An arginine on a loop of the target, an Immunity protein 35 domain-containing protein, is surrounded by side chains of the starting antibody Fv.

Target: MDQDIVMRARVMLLSANRRVVRGVEGLWIYRILTRVEPEAYGSKLAYVLVEASTSPLVRDLPERRMALLDEAVAVATALSPANPFRDKVLARALAAKRRELEGPPSAS

Starting Fv: VH: QVQLQQSGAELVKPGASVKLSCKASGYASTSRYAYWVKQRPGQGLEWIGEINTYSDKTNFNEKFKSKATLTVDKSSSTAYMQLSSLTSEDSAVYYCTRNFTKGYWGQGTLVTVSA VL: DIQMTQSPASLSVSVGETVTITCRASENVYGDLAWYQQKQGKSPQLLVYAISTLADGVPSRFSGSGSGTQYSLKINSLQSEDFGSYYCQHIYEPPFTFGGGTKLEIK

A model of the two together, with the target as the first chain:
Amino acid sequence: MDQDIVMRARVMLLSANRRVVRGVEGLWIYRILTRVEPEAYGSKLAYVLVEASTSPLVRDLPERRMALLDEAVAVATALSPANPFRDKVLARALAAKRRELEGPPSAS
Amino acid sequence: QVQLQQSGAELVKPGASVKLSCKASGYASTSRYAYWVKQRPGQGLEWIGEINTYSDKTNFNEKFKSKATLTVDKSSSTAYMQLSSLTSEDSAVYYCTRNFTKGYWGQGTLVTVSA
Amino acid sequence: DIQMTQSPASLSVSVGETVTITCRASENVYGDLAWYQQKQGKSPQLLVYAISTLADGVPSRFSGSGSGTQYSLKINSLQSEDFGSYYCQHIYEPPFTFGGGTKLEIK
Repeated sequence: MDQDIVMRARVMLLSANRRVVRGVEGLWIYRILTRVEPEAYGSKLAYVLVEASTSPLVRDLPERRMALLDEAVAVATALSPANPFRDKVLARALAAKRRELEGPPSAS
Repeated sequence: QVQLQQSGAELVKPGASVKLSCKASGYASTSRYAYWVKQRPGQGLEWIGEINTYSDKTNFNEKFKSKATLTVDKSSSTAYMQLSSLTSEDSAVYYCTRNFTKGYWGQGTLVTVSA
Repeated sequence: DIQMTQSPASLSVSVGETVTITCRASENVYGDLAWYQQKQGKSPQLLVYAISTLADGVPSRFSGSGSGTQYSLKINSLQSEDFGSYYCQHIYEPPFTFGGGTKLEIK
């Protein structure tokens, strides 16, 4: 991992001044930071991936929504069983994936 | 190869209503949301609102919430916007749009409100 | 509602020059931002979404950048077909407001 890109991600995280950075920026930050500190950032990455699957950006991109949800499940599954957030973010990701596989709500 | 085809120009009197249509075809007809945008002559773009084509749920810019009504006919892939209680401030071109990554825009419908 | 402040309001530039247009959001939009070009008498056309992703068919002389509340559209080596109006739009949460626009004129 390039140390300059990791430092840039840390600076962006601090500059956002938010508990959780969302959207395109959040994905970029947490993917980078999870690679170097998986137990510290993996739960936030899993959380933001599920949120991104509902973004206006992917409203018309079902394959991208599923890819984001698959990544969320994988990231959450890779967390240590001792991680206090693992079960919550994994359950949330699996529920979102189940909803995506069922398709849009019934119109009737 | 038009993906969004809008209805023709409208000349209407103050106080009347008008219903604009936007028919989606091809890939645009699969979009889950339809959006509407206003542009007065020589002015910028104003986002009016959106409708979910499955659930019929809407969100509006507060400025337009009492002015515009959005509906969709799923069988014809046609979105509608009704503008009520028309005034000269409503004279504009109205665009329908779909899909933020493909950027489908209709050709626009000119509405002129004139006594 | 998130307000988008776009600058400059207009530019007069020559073919071949490099242009930068900026857009400032009143709140963080986290890179969920698009840029549009509108030529006189025509519908807007998508140029860039998600900060820096070019829409299909958009020439590589267009580029987007930014983060947080401040975003830019850059046009390198301006061509005669690039004159018109440019708008930013955030697509973070409704209402998806537009910037006030930038009119790009030849001179």

All structures and binding effects here are computed, and none is measured. H: and L: mark heavy- and light-chain residues, numbered sequentially along each chain; target residues have no prefix.

That arginine, R59, forms a salt bridge with H:E50, hydrogen-bonds to H:Y35 and lies against H:Y33 and L:F96. Its loop also presents P56, L57 and D60. CDR-L1 meets a second stretch, running from R18 to the helical V24 and E25. The starting Fv is the first lead.

## Variant 1

Following H:S31F/H:Y54Q, the Fv is predicted to bind about as strongly as before. In CDR-H1, phenylalanine rests against D60, which serine only grazed, while glutamine in CDR-H2 gives up most of the tyrosine's contact with P104. L:I51 gains contact with V24, and L:Y71 loses its hydrogen bond to E25. Gains and losses may cancel, and the lead is unchanged.

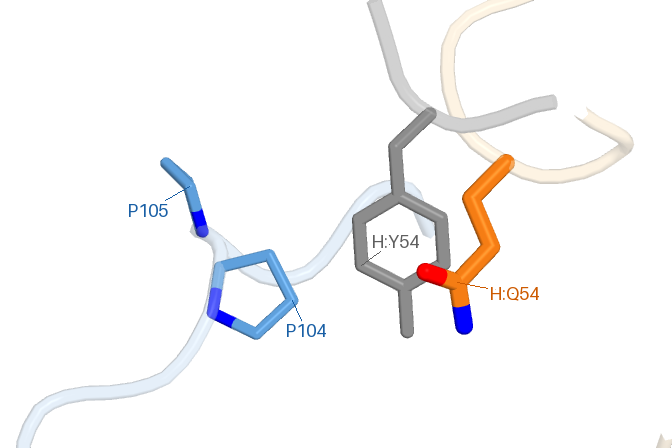
H:Y54Q beside P104 and P105, with the old side chain gray, the new one orange and target residues blue. In every panel, a dashed line is a polar contact in that particular model; the text counts only contacts that most of the models share.

## Variant 2

The likely effect of H:S31F/L:Y30D is much weaker predicted binding. In the current lead, L:Y30 of CDR-L1 hydrogen-bonds to R18, lies across R18, V21 and R22, and pairs its backbone with V24 and E25. Aspartate offers less surface, but the variant cannot be placed reliably, so the cause is unclear. Neither edit is kept.

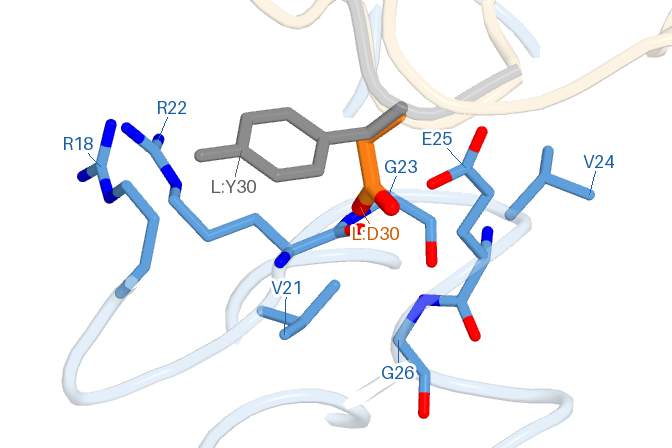
L:Y30D near R18, V21 and R22, with the variant laid onto the earlier pose.

## Variant 3

H:Y35N/L:D32L versus the current lead: predicted binding favors the lead. The short asparagine loses the hydrogen bond from H:Y35 to R59. The Fv also docks differently, with L:L32 against L94 and R98, whereas the aspartate skimmed G23, V24, S55 and L57. Losing a partner of R59 may unsettle the original pose. Both edits are dropped.

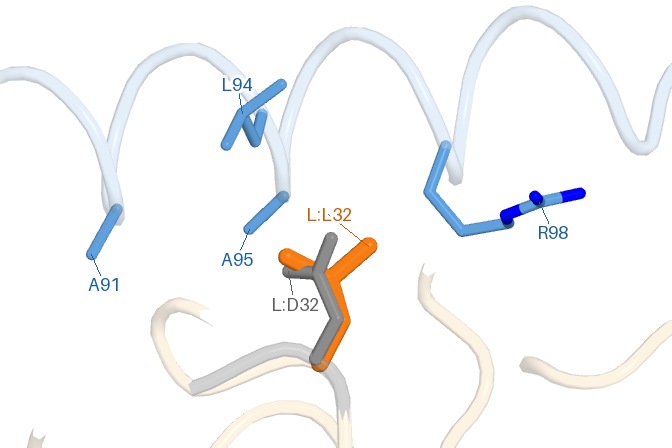
L:D32L near L94 and R98, with the old binder laid onto the new pose.

## Variant 4

The model says L:G31K/L:D32W greatly weakens the interface, and it finds no dependable pose. The original CDR-L1 residues sit close to V24 with little contact. Two bulky replacements may crowd this spot, or the loop may need glycine's flexibility. The current lead stays.

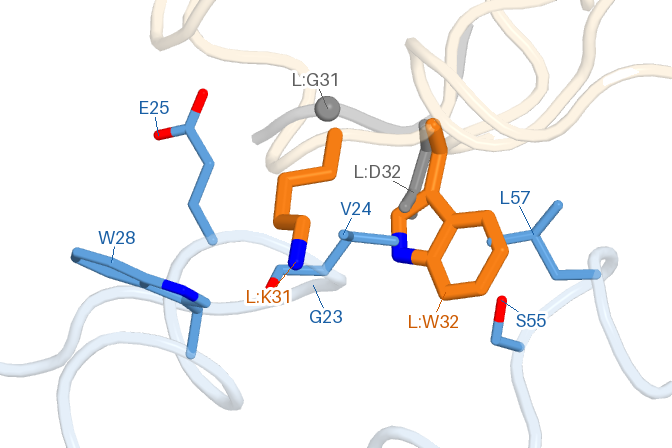
L:G31K/L:D32W near V24, E25 and L57, with the variant laid onto the earlier pose.

## Variant 5

With L:D32G/L:I91N in place, predicted binding falls sharply. Glycine removes the side chain facing V24 and L57, and polar asparagine replaces the CDR-L3 isoleucine that leaned on L57. This plausibly leaves a hydrophobic patch poorly covered, though the pose is too uncertain to tell. The pair is discarded.

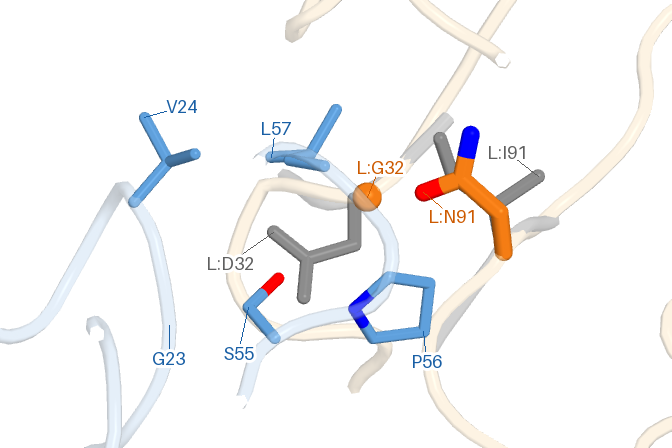
L:D32G/L:I91N near V24, P56 and L57, with the variant laid onto the earlier pose.

## Variant 6

The change is L:Y30D/L:D32Y, and the predicted hold on the target is much tighter. L:D30 forms a salt bridge with R18 while keeping contact with R22 and the backbone bond to V24. L:Y32 settles against G23, V24, S55 and L57, a largely nonpolar surface that should suit a ring better than a carboxylate.

L:A50 and L:I51 now touch V24, and H:T101 reaches L57. The contacts of H:N99 with D60, L:I91 with L57 and L:Y92 with R22 are lost. Since L:Y30D also appeared in variant 2, its value seems to depend on the accompanying edit. This pair becomes the current lead.

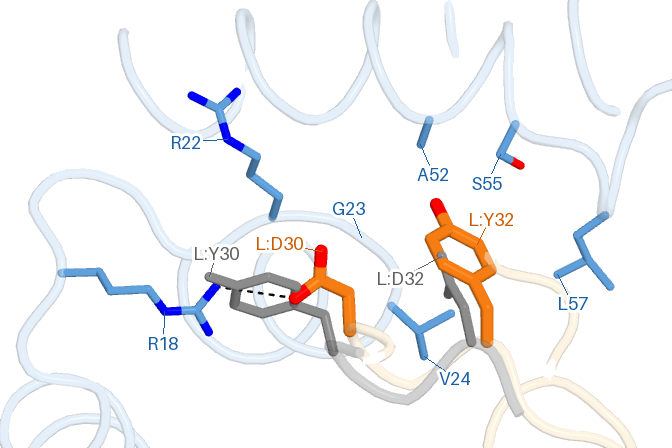
L:Y30D/L:D32Y with R18, R22, G23, V24, S55 and L57.

## Variant 7

Following L:Y32D/L:F96Y, the Fv is expected to bind far more weakly. Aspartate trades the ring's broad contact for a hydrogen bond to the V24 backbone, and L:A50 and L:I51 leave V24. In CDR-L3, L:Y96 keeps P56 but loses R59. Both losses could matter, and the current lead stands.

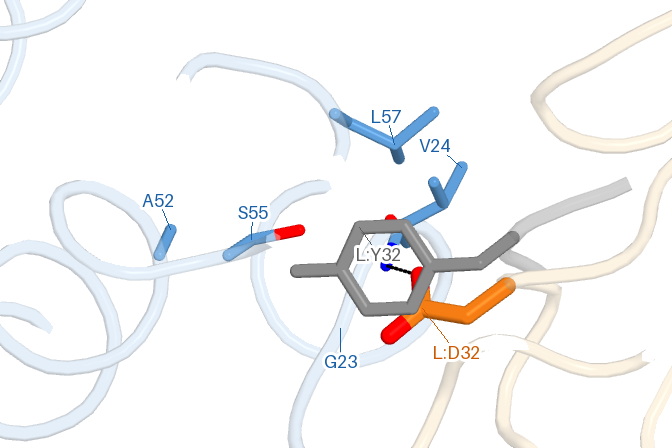
L:Y32D beside G23, V24, S55 and L57.

## Variant 8

The predicted effect of H:Y27T/H:Y54S is that binding gets neither stronger nor weaker. H:Y27 only brushed D60 and L61, H:Y54 lay against P104, and neither replacement makes a lasting contact. Together with variant 1, this suggests that the P104 contact is dispensable. The edits are not carried forward.

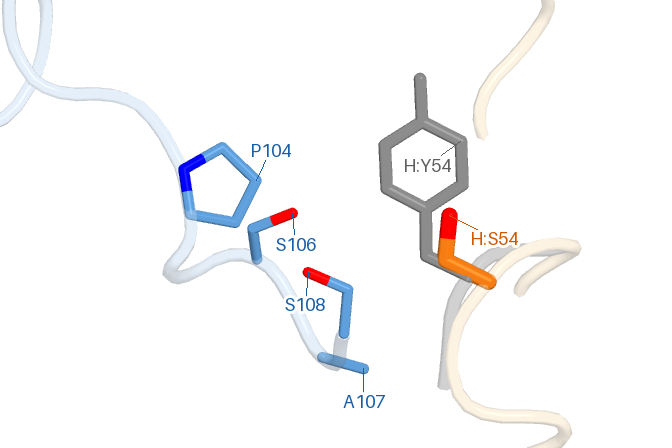
H:Y54S near P104 and S106.

## Variant 9

Set against the current lead, H:S31D/H:Y33S is at a large disadvantage in predicted binding. H:D31 touches D60 as serine did, but brings like charges together. H:S33 hydrogen-bonds to R59 in place of the ring that lay along it, and L:F96 loses R59 too. A hydrogen bond may be a poor substitute for aromatic cover on an arginine. The lead is retained.

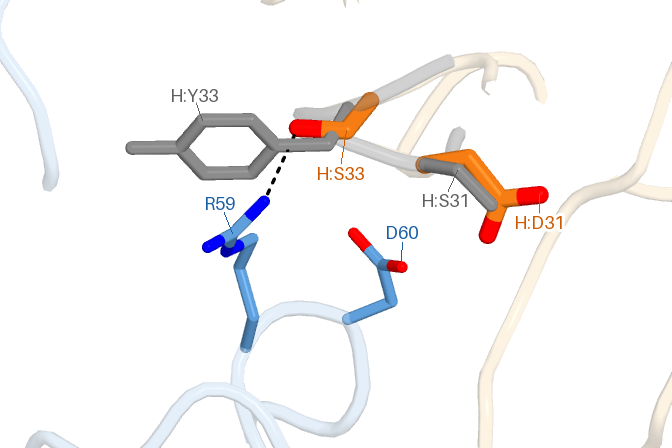
H:S31D/H:Y33S beside R59 and D60.

## Variant 10

According to the model, L:N28S/L:Y32D weakens the interface severely. L:N28 had only a glancing contact with R18, and serine has none. L:D32 no longer engages the target, while L:A50 loses V24 and L:F96 loses R59. The resemblance to variant 7 points toward the missing tyrosine. Both edits are set aside.

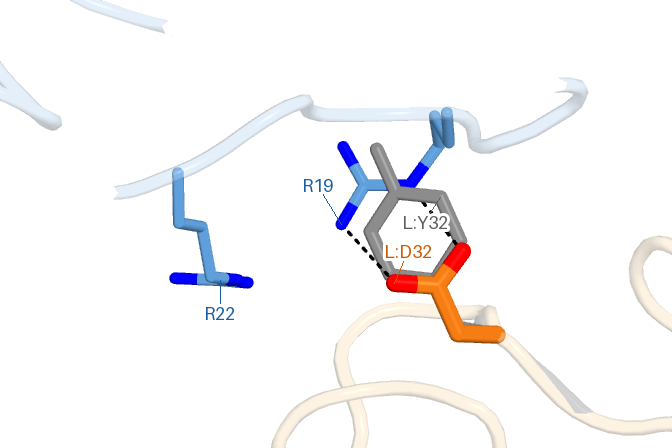
L:Y32D near R19 and R22, with the old binder laid onto the new pose.

## Variant 11

With H:F100P/L:D30Y in place, computed binding drops steeply. In CDR-H3, proline hardly reaches P56, where phenylalanine sat firmly, and it may also bend the loop. L:Y30 keeps R22 and the backbone bond to V24 but gives up the R18 salt bridge. L:F96 again loses R59. Either edit could be responsible, and neither is kept.

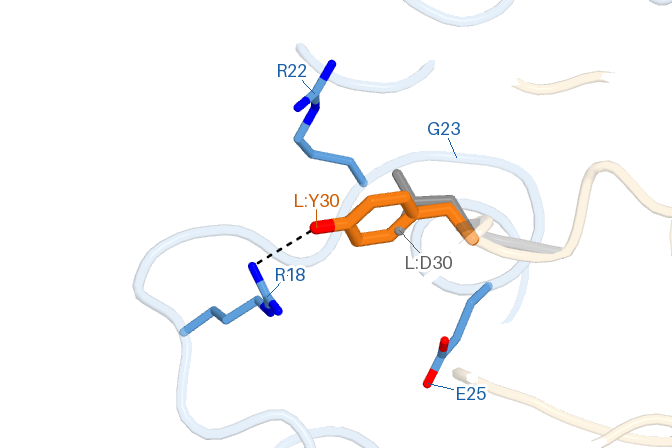
L:D30Y beside R18 and R22.

## Variant 12

The change is L:Y32F/L:Y92E, and the predicted hold is much looser. Phenylalanine touches the same residues as L:Y32, and glutamate in CDR-L3 grazes P56 as L:Y92 did. Only the contact of L:I91 with P56 disappears, so the contacts do not explain a drop this large. The current lead keeps both tyrosines.

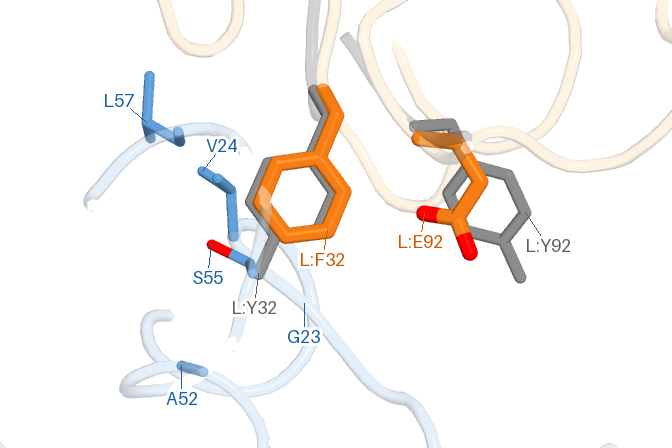
L:Y32F/L:Y92E with G23, V24, S55 and L57.

## Variant 13

Following H:S31D/H:T101S, modelled binding is about as strong as before. In CDR-H3, serine exchanges threonine's packing on L57 and L61 for a hydrogen bond to the L57 backbone. H:D31 again sits near the like charge of D60, and its tolerance here suggests that H:Y33S was the main cost in variant 9. The lead does not change.

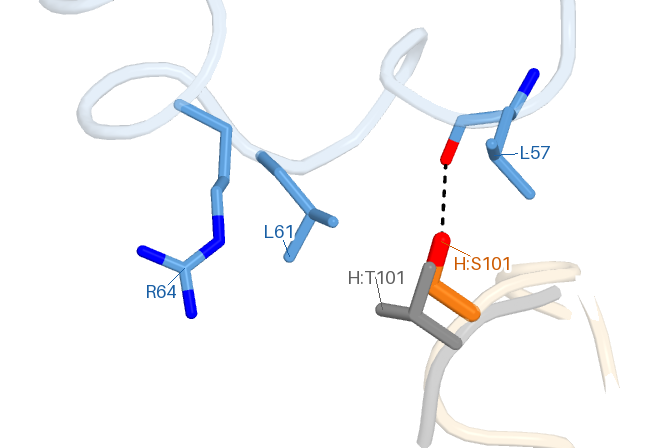
H:T101S beside L57, L61 and R64.

## Variant 14

The predicted effect of H:S31F/L:I91V is that binding gets stronger. H:F31 lies against D60, as serine does in the current lead, but offers more surface. The shorter L:V91 stays hydrophobic while drawing back from P56. The contacts show no clear source for the gain, and H:S31F brought none with its partners in variants 1 and 2. Both edits enter the current lead.

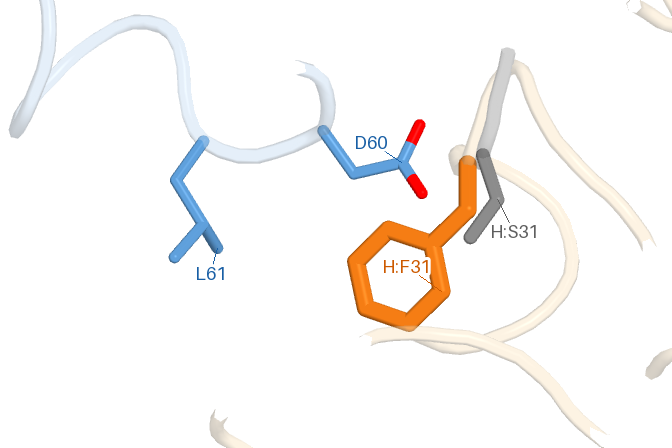
H:S31F beside D60 and L61.

## Variant 15

H:S55L/L:N28D versus the current lead: the prediction strongly favors the lead. H:S55 in CDR-H2 had no stable contact, and L:N28 just brushed R18. An aspartate near that arginine might seem helpful, yet no trustworthy pose emerges and the old contacts give no reason. The pair is dropped.

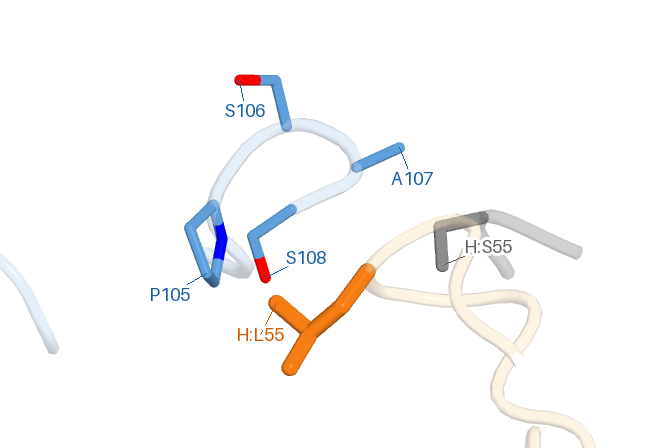
H:S55L near P105 and S106, with the variant laid onto the earlier pose.

## Variant 16

The model says H:S55A/L:I51L weakens the interface. Alanine stays clear of the target, as serine did, and leucine in CDR-L2 still touches V24. With contacts unchanged, altered side-chain fit or loop shape is only a guess. Neither edit is adopted.

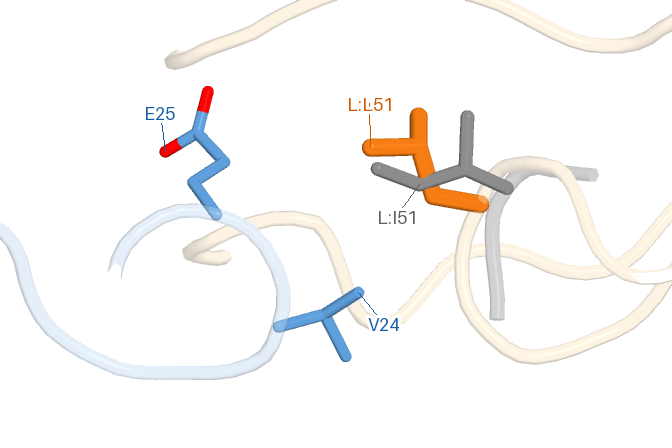
L:I51L beside V24 and E25.

## The final design

Variant 14 is the best overall, carrying H:S31F/L:Y30D/L:D32Y/L:I91V. It is predicted to bind far better than the starting Fv, with a confidently modelled interface.

Final Fv: VH: QVQLQQSGAELVKPGASVKLSCKASGYASTFRYAYWVKQRPGQGLEWIGEINTYSDKTNFNEKFKSKATLTVDKSSSTAYMQLSSLTSEDSAVYYCTRNFTKGYWGQGTLVTVSA VL: DIQMTQSPASLSVSVGETVTITCRASENVDGYLAWYQQKQGKSPQLLVYAISTLADGVPSRFSGSGSGTQYSLKINSLQSEDFGSYYCQHVYEPPFTFGGGTKLEIK

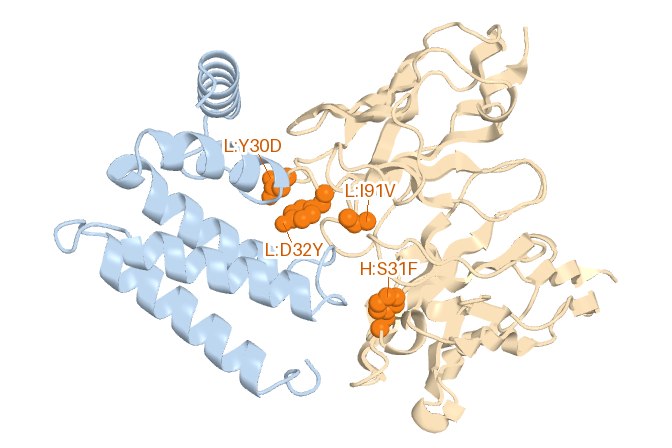
The final complex, with the target pale blue, the binder pale orange and side chains that differ from the start as orange spheres.

## What the target wants

The predictions favor enclosing R59 with an acid at H:E50, a hydrogen-bonding tyrosine at H:Y35 and rings at H:Y33 and L:F96, while H:F100 covers P56. On the other side, they favor L:Y32 across G23, V24, S55 and L57, together with L:D30 opposite R18. L:A50 and L:I51 add nonpolar contact with V24, and H:F31 beside D60 is favored in combination with L:V91. H:Y27, H:Y54 and H:T101 appear to tolerate smaller polar residues.

The predictions disfavor shrinking the rings around R59 and P56, returning aspartate to L:32, adding bulk at both L:31 and L:32, or making L:91 polar. Even phenylalanine at L:32 fares poorly alongside L:Y92E, as do both pairs involving H:S55. Every variant changes two residues, so these preferences are inferences from combinations.